Designing a minibinder against a YlxR family protein

A proline, its rigid ring set near the start of a helix, is the most distinctive residue of this site on a YlxR family protein from Bacillota. An aspartate precedes it, and nearby helices mix nonpolar side chains with charged ones. The binder is a helical miniprotein of 63 residues.

Target sequence: MKKPVVRTCIACRQEKEKKQMLRIVRDKDGNIKLDFTGKASGRGAYICDDPACIEKCVRHKLIGRALNAPVSDEVYEYIAKEYAKSKN

Starting binder: GYNMSKKLRRRLNRILKKYGVSEALFEIAVQAVVKREGREPTYEFLKEVIDEFERRLKEEANQ

The two are predicted to dock like this:
Amino acid sequence: MKKPVVRTCIACRQEKEKKQMLRIVRDKDGNIKLDFTGKASGRGAYICDDPACIEKCVRHKLIGRALNAPVSDEVYEYIAKEYAKSKN
Amino acid sequence: GYNMSKKLRRRLNRILKKYGVSEALFEIAVQAVVKREGREPTYEFLKEVIDEFERRLKEEANQ
């Protein structure tokens, strides 16, 4: 019997099925971006596809700790813009 | 999208500059409140979102 694949949201800290989440990925070049496909190569962290979670993530700068990498304010700004664009 | 009055736009721009955050973050905050409350983006609604947005930024600045 197979269990559903679950991940913990870095913002709300709840476990949810991976398919219900957005992935934040650090690629091999060190670039951090939202992975709307789930197929991007690289180390990833997961966040609910929910604007409350995205807002908390950006406001509290949660990605750096989650990916064990320094993340500049410009990257958080880029991720906020990408998310806002994806919901138009 | 939503329309914002000149008065609210000027206030929002001052808040964004004061706390060093972008309009994209505010847009996400609006989306969060819309999802939670299901309200139309009227003047009163946007003013309330801006009030809460500023309050949260002020709280974080004091921590």

Nothing here is measured: the structures are computed, and the effect of each substitution is inferred from the predicted interface. Every round alters the binder and is compared with the best design so far, initially the starting sequence.

Round 1. Suppose Q31M is introduced. What happens to binding? Prediction: Binding increases. In the binder's second helix, Gln31 lies against the target's Pro51 and Lys87. Methionine keeps these contacts and also reaches target Tyr83, while binder Leu57 comes to touch target Arg59. A flexible, nonpolar chain probably suits the proline and tyrosine rings better than an amide does. Q31M is carried forward.

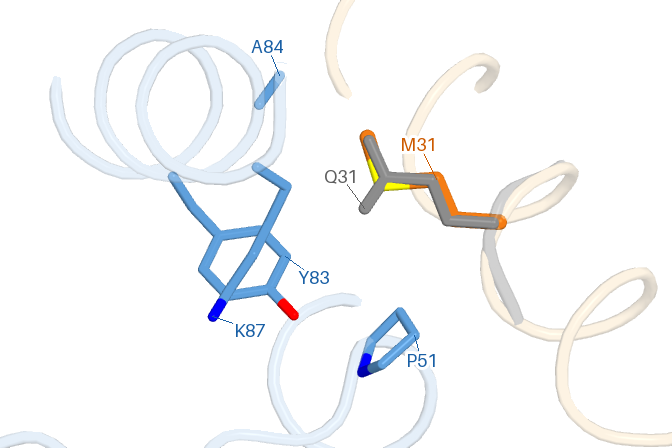
Q31M beside target Pro51, Tyr83, Ala84 and Lys87, with the old side chain gray, the new one orange and target residues blue. Only one of the repeated predictions is pictured each time, with dashes for its possible hydrogen bonds; a bond that most other predictions lack is treated as absent in the text.

Round 2. Do L25R and L57F together weaken the interaction with the target? Prediction: Yes, they weaken it. Leu25, in the binder's second helix, rests on target Glu55 and Val58, and arginine retains only Val58. In the third helix, Leu57 touches target Arg59, whereas phenylalanine finds no lasting partner. Binder Glu60 also loses its hold on target His60, though binder Ser22 gains a hydrogen bond to target Glu77. Poorer packing may be responsible, but neither substitution can be singled out. Both are dropped.

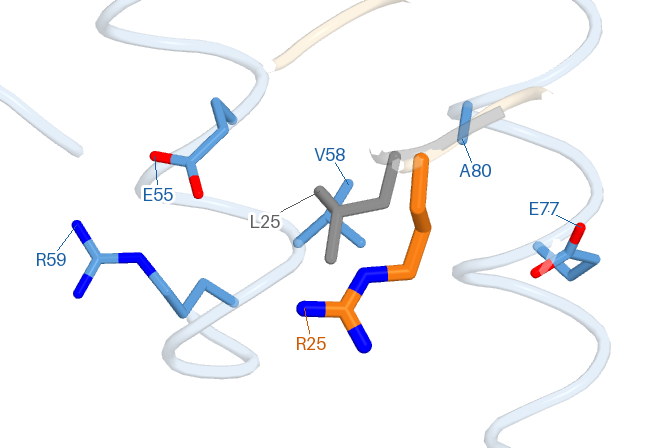
L25R with target Glu55, Val58, Arg59, Glu77 and Ala80.

Round 3. Does M31L improve binding to the target? Prediction: No, it's roughly neutral. Leucine preserves the methionine's contacts with target Pro51 and Lys87 but gives up Tyr83. This suggests that a nonpolar side chain beside the proline matters more than reaching the tyrosine. Met31 stays.

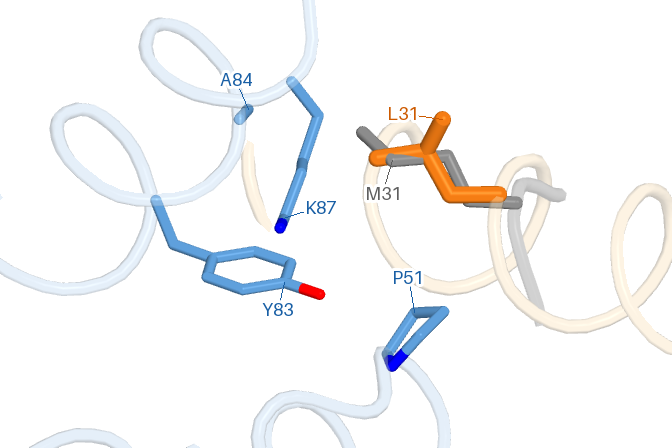
M31L with target Pro51, Tyr83, Ala84 and Lys87.

Round 4. Does binding get worse or better with the A24G variant? Prediction: Worse, most likely. Ala24, in the binder's second helix, sets its methyl group against target Ala80 and Lys81. Glycine loses that packing, although its backbone and binder Ser22 now form hydrogen bonds to target Glu77. Binder Leu57 also leaves target Arg59. The new bonds apparently cannot make up for the lost packing, and glycine may loosen the helix too. Ala24 stays.

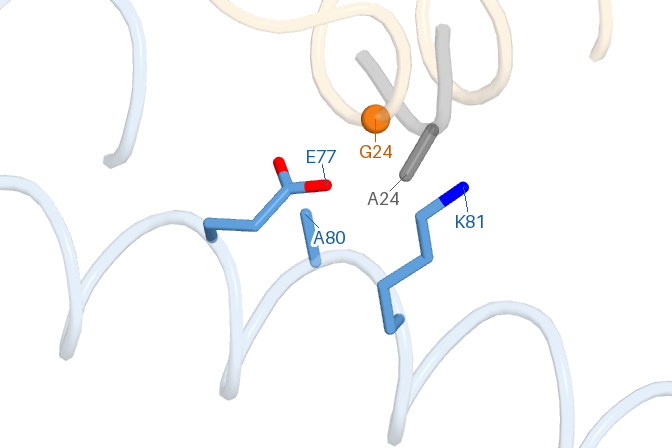
A24G with target Glu77, Ala80 and Lys81.

Round 5. If A32F is introduced, what happens to binding? Prediction: Binding decreases sharply. Ala32, further along the binder's second helix, sits against target Pro51 and Ala52. With phenylalanine there, the binder can no longer be placed reliably. The helix probably approaches the target too closely to leave room for a ring. The alanine is kept.

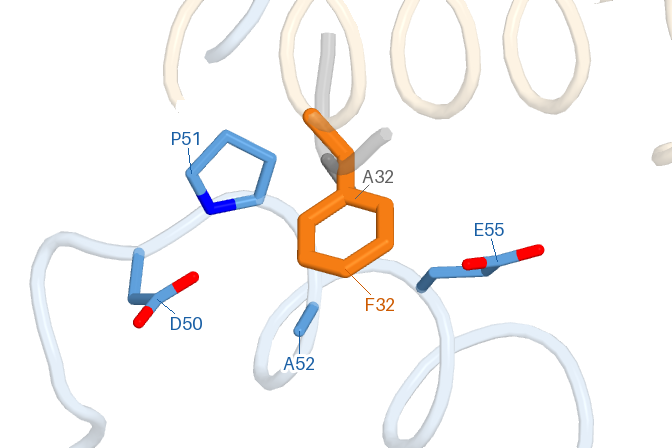
A32F with target Asp50, Pro51, Ala52 and Glu55.

Round 6. Does S22D weaken the interaction between binder and target? Prediction: No, the interaction tightens. Ser22, in the loop before the binder's second helix, touches target Glu77. Aspartate keeps that contact, despite the like charges, and forms a salt bridge with target Lys81. The bridge may help here, but other contacts move too: binder Lys35 shifts its packing from target Pro51 to Asp50, binder Leu57 leaves target Arg59, and binder Glu60 loses a hydrogen bond to target His60. S22D is carried forward.

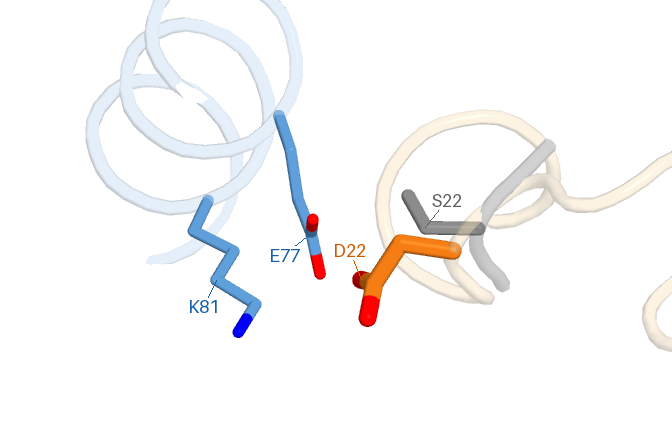
S22D with target Glu77 and Lys81.

Round 7. Does A29K improve binding to the target? Prediction: No, it makes binding much worse. Ala29, in the binder's second helix, only grazes target Glu55. Lysine forms a salt bridge with that glutamate, but binder Leu25 loses its contact with it, and binder Glu60 no longer lies against target Arg59. The longer side chain seems to disturb neighbouring packing that is worth more than the charge pair. Ala29 stays.

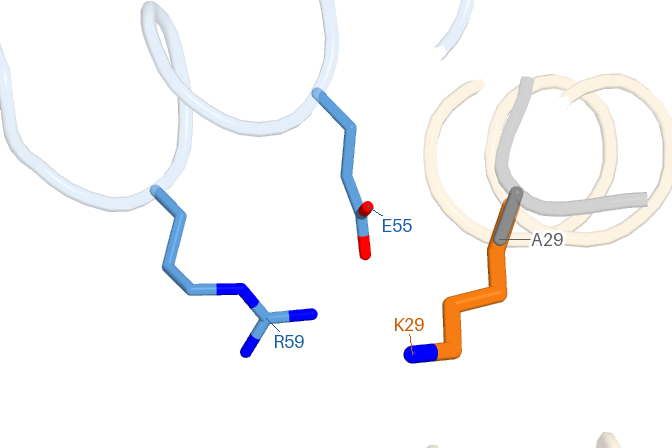
A29K with target Glu55 and Arg59.

Round 8. Is binding worse or better with M31I? Prediction: Far worse, most likely. In the best design so far, Met31 lies among target Pro51, Ala84 and Lys87. The isoleucine variant has no convincing bound arrangement. Since leucine is tolerated, shape is the likely cause: isoleucine branches right next to the backbone, as glutamine, methionine and leucine do not. Met31 is retained.

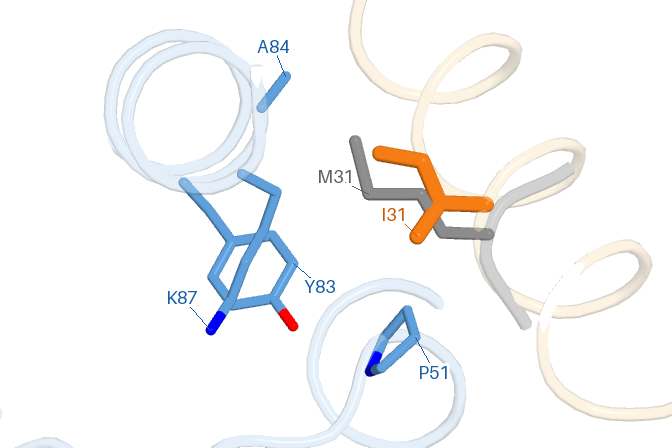
M31I with target Pro51, Tyr83, Ala84 and Lys87.

Round 9. Suppose D22P is introduced. What happens to binding? Prediction: Binding decreases. Proline still touches target Glu77 but loses the aspartate's contact and salt bridge with target Lys81, and the shifts at binder Lys35, Leu57 and Glu60 that came with S22D are reversed. Proline also restricts the loop's backbone, so the cost need not come from the lost charge. Asp22 stays.

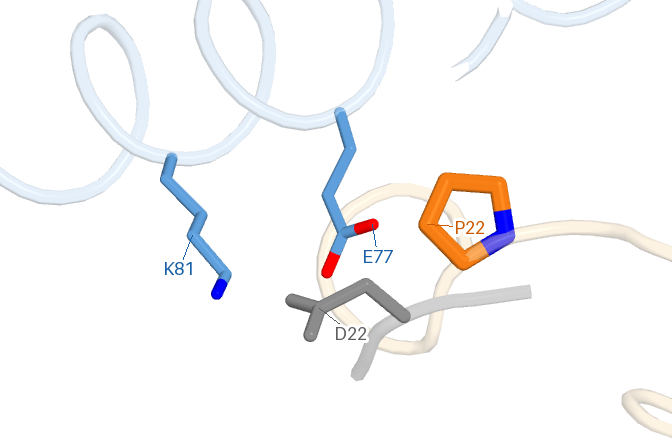
D22P with target Glu77 and Lys81.

Round 10. Do R56N and E60A together weaken the interaction? Prediction: No, it tightens considerably. Both positions are in the binder's third helix, facing target Arg59. Binder Arg56 holds a like charge near that arginine, while binder Glu60 forms a salt bridge with it. Afterwards Asn56 and Ala60 both rest against Arg59, and binder Leu57 joins them. Relief of repulsion and a closer fit could outweigh the lost bridge, though the credit cannot be divided between the substitutions. Both are carried forward.

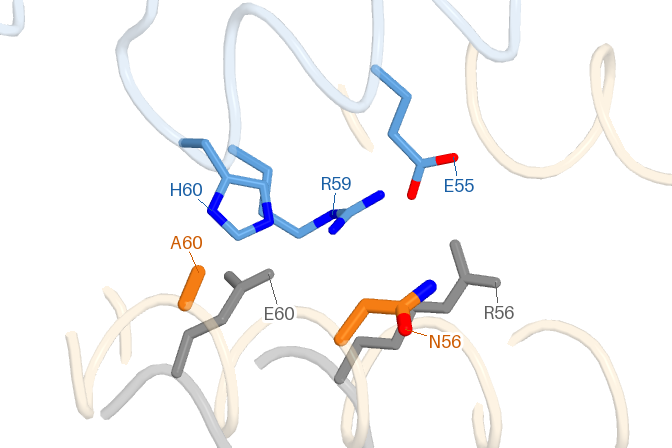
E60A and R56N with target Glu55, Arg59 and His60.

Round 11. Does K35A improve binding to the target? Prediction: No, it makes binding much worse. Lys35, late in the binder's second helix, forms a salt bridge with Asp50 in a target loop. Alanine has neither the reach nor the charge for this, and the variant's position on the target becomes uncertain. The bridge plausibly anchors this end of the helix. Lys35 is kept.

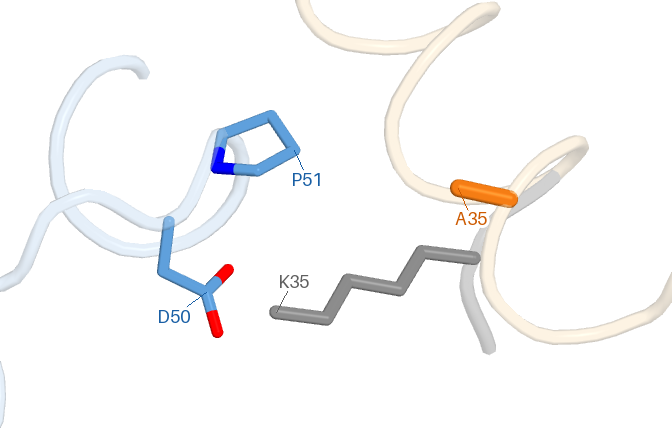
K35A laid onto the earlier design's pose, with target Asp50 and Pro51.

Round 12. Does the A29Y variant bind worse or better? Prediction: Much worse, most likely. Binder Ala29 makes only glancing contact with target Glu55, and with tyrosine in its place no dependable complex emerges. Taken with the lysine result, this suggests that the position has little space to fill, however lightly the alanine touches. Ala29 remains.

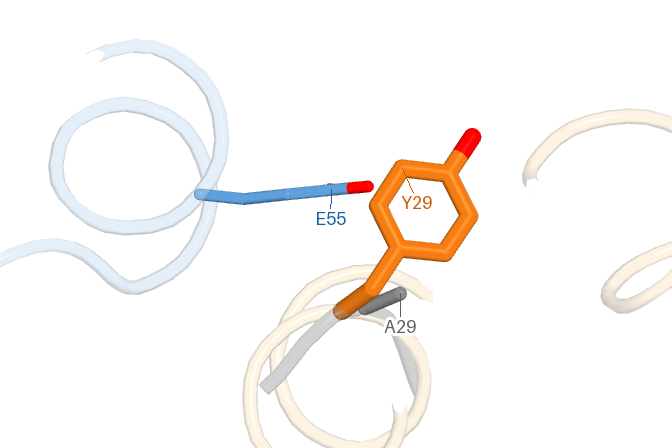
A29Y laid onto the earlier design's pose, with target Glu55.

Round 13. If N56E is introduced, what happens to binding? Prediction: Binding decreases steeply. Binder Asn56 lies against target Arg59. Glutamate looks like a natural partner for an arginine, yet the variant settles into no clear binding mode. The contacts do not explain this, although repulsion from nearby target Glu55 is one possibility. Asn56 stays.

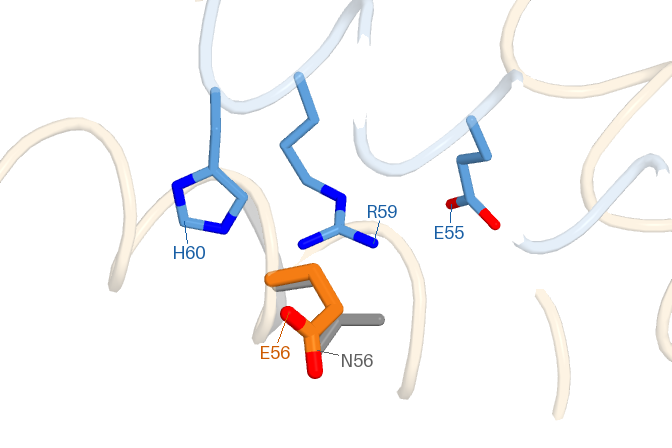
N56E laid onto the earlier design's pose, with target Glu55, Arg59 and His60.

Round 14. Does K35F weaken the interaction with the target? Prediction: Yes, it weakens it greatly. Phenylalanine cannot replace the lysine's salt bridge to target Asp50, and the modelled docking becomes unreliable. With both a small and a large nonpolar residue faring badly, the positive charge is probably what counts. Lys35 is retained.

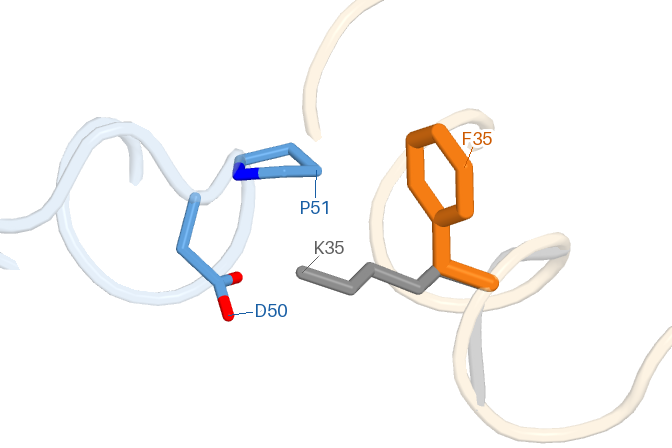
K35F laid onto the earlier design's pose, with target Asp50 and Pro51.

Round 15. Does L25N improve binding to the target? Prediction: No, it makes binding far worse. Binder Leu25 covers target Val58 and leans on Glu55, whereas the asparagine variant cannot be placed with confidence. An amide that prefers water is likely a poor match for the valine's hydrocarbon surface. Leu25 stays.

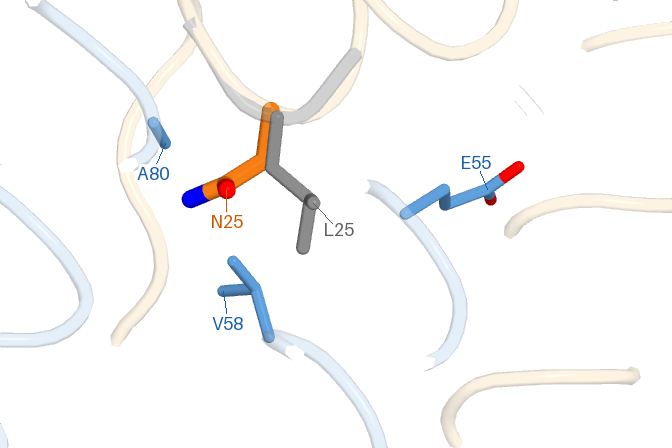
L25N laid onto the earlier design's pose, with target Glu55, Val58 and Ala80.

Round 16. Is binding worse or better with A32Y? Prediction: Far worse, most likely. The close fit of binder Ala32 against target Pro51 and Ala52 gives way to an ill-defined complex. Tyrosine fares like phenylalanine despite its hydroxyl, which again points to size as the obstacle. Ala32 remains.

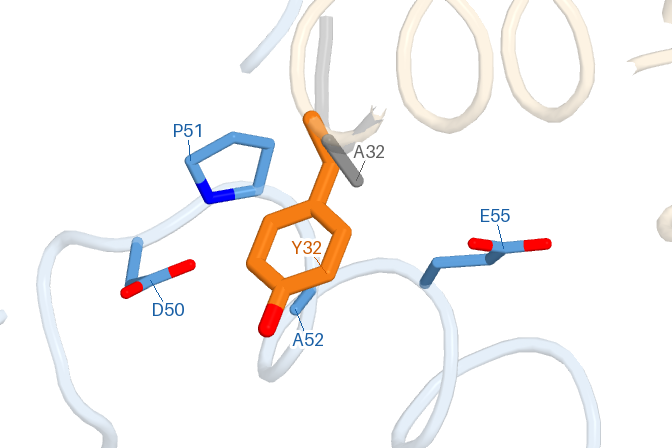
A32Y laid onto the earlier design's pose, with target Asp50, Pro51, Ala52 and Glu55.

Round 17. Suppose I28R and L57F are introduced together. What happens to binding? Prediction: Binding decreases sharply. Ile28, midway along the binder's second helix, nestles among target Pro51, Ile54, Glu55, Ala80 and Tyr83, and binder Leu57 touches target Arg59. The variant has no trustworthy placement. Burying an arginine in that largely nonpolar pocket should be costly, but L57F, also part of the weaker design in round 2, may contribute. Neither is kept.

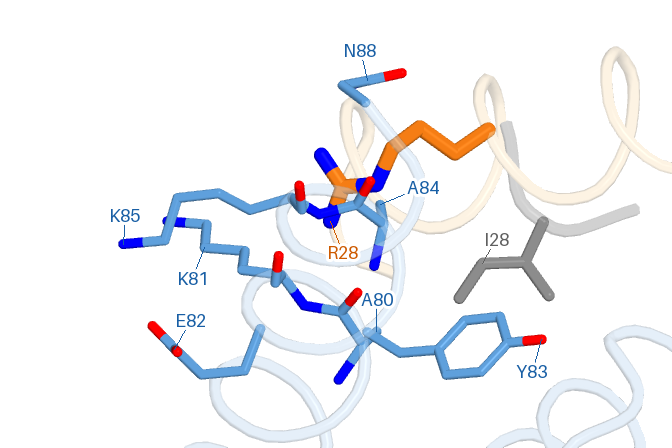
I28R laid onto the earlier design's pose, with target Ala80, Lys81, Glu82, Tyr83, Ala84, Lys85 and Asn88.

Round 18. Do A24Y and N56Y together weaken the interaction? Prediction: Yes, by a wide margin. Binder Ala24 fits against target Ala80 and Lys81, and binder Asn56 against target Arg59. With tyrosines at both positions, it is unclear how the binder would sit. Crowding is plausible, but it could arise at either place. Both substitutions are dropped.

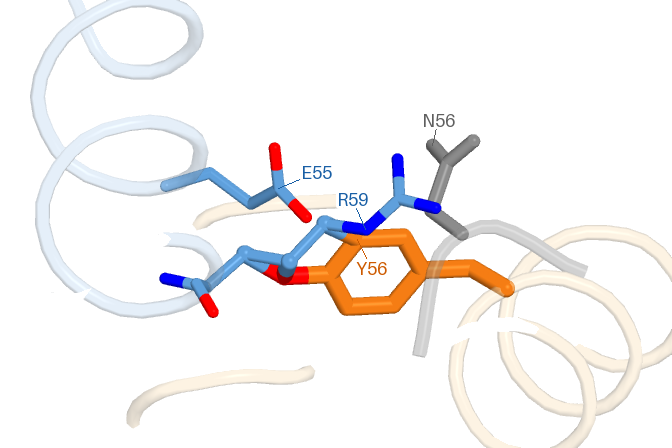
N56Y with target Glu55 and Arg59.

Round 19. Does D22K improve binding to the target? Prediction: No, it's roughly neutral. In the best design so far, binder Asp22 touches target Glu77 but no longer bridges to Lys81. Lysine removes the like-charge pairing and keeps the contact with Glu77, without forming a salt bridge. Charge at this loop position therefore seems to matter little in this design. Asp22 stays.

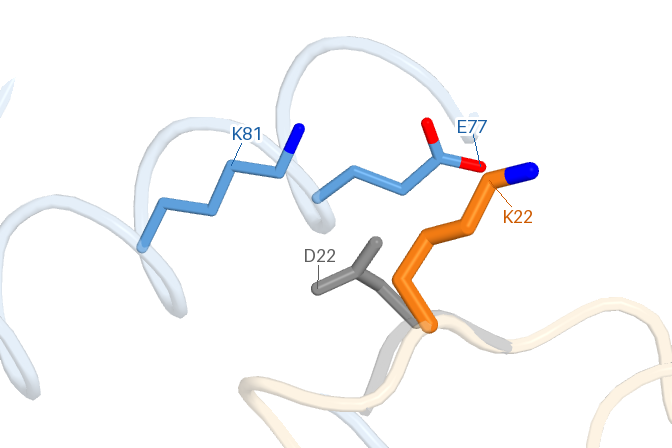
D22K with target Glu77 and Lys81.

The best design overall comes from round 10. It carries S22D, Q31M, R56N and E60A, and is predicted to bind far better than the starting design, with a confidently modelled interface.

Final binder: GYNMSKKLRRRLNRILKKYGVDEALFEIAVMAVVKREGREPTYEFLKEVIDEFERNLKEAANQ

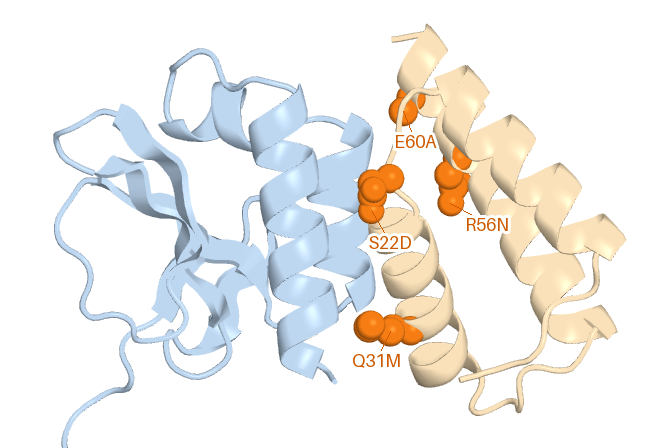
The whole final complex, with the target pale blue, the binder pale orange and the side chains that differ from the start as orange spheres.

What does this target want from a binder? The predictions favor a closely fitted, mostly nonpolar face on the second helix. Binder Ile28 fills the pocket lined by target Pro51, Ile54 and Tyr83, and binder Leu25 covers target Val58. Position 31, beside target Pro51, does best with methionine or leucine. Alanine suits binder positions 24, 29 and 32, where space appears tight.

At the edges, the predictions favor a lysine at binder position 35 to pair with target Asp50, and uncharged side chains against target Arg59, as binder Asn56, Leu57 and Ala60 provide. Binder position 22 accepts aspartate or lysine, but proline does worse.

The predictions count against glycine at binder position 24, asparagine at 25, long or bulky residues at 29 and 32, isoleucine at 31, nonpolar replacements at 35 and glutamate at 56. They also caution against adding a salt bridge at the expense of the packing around it.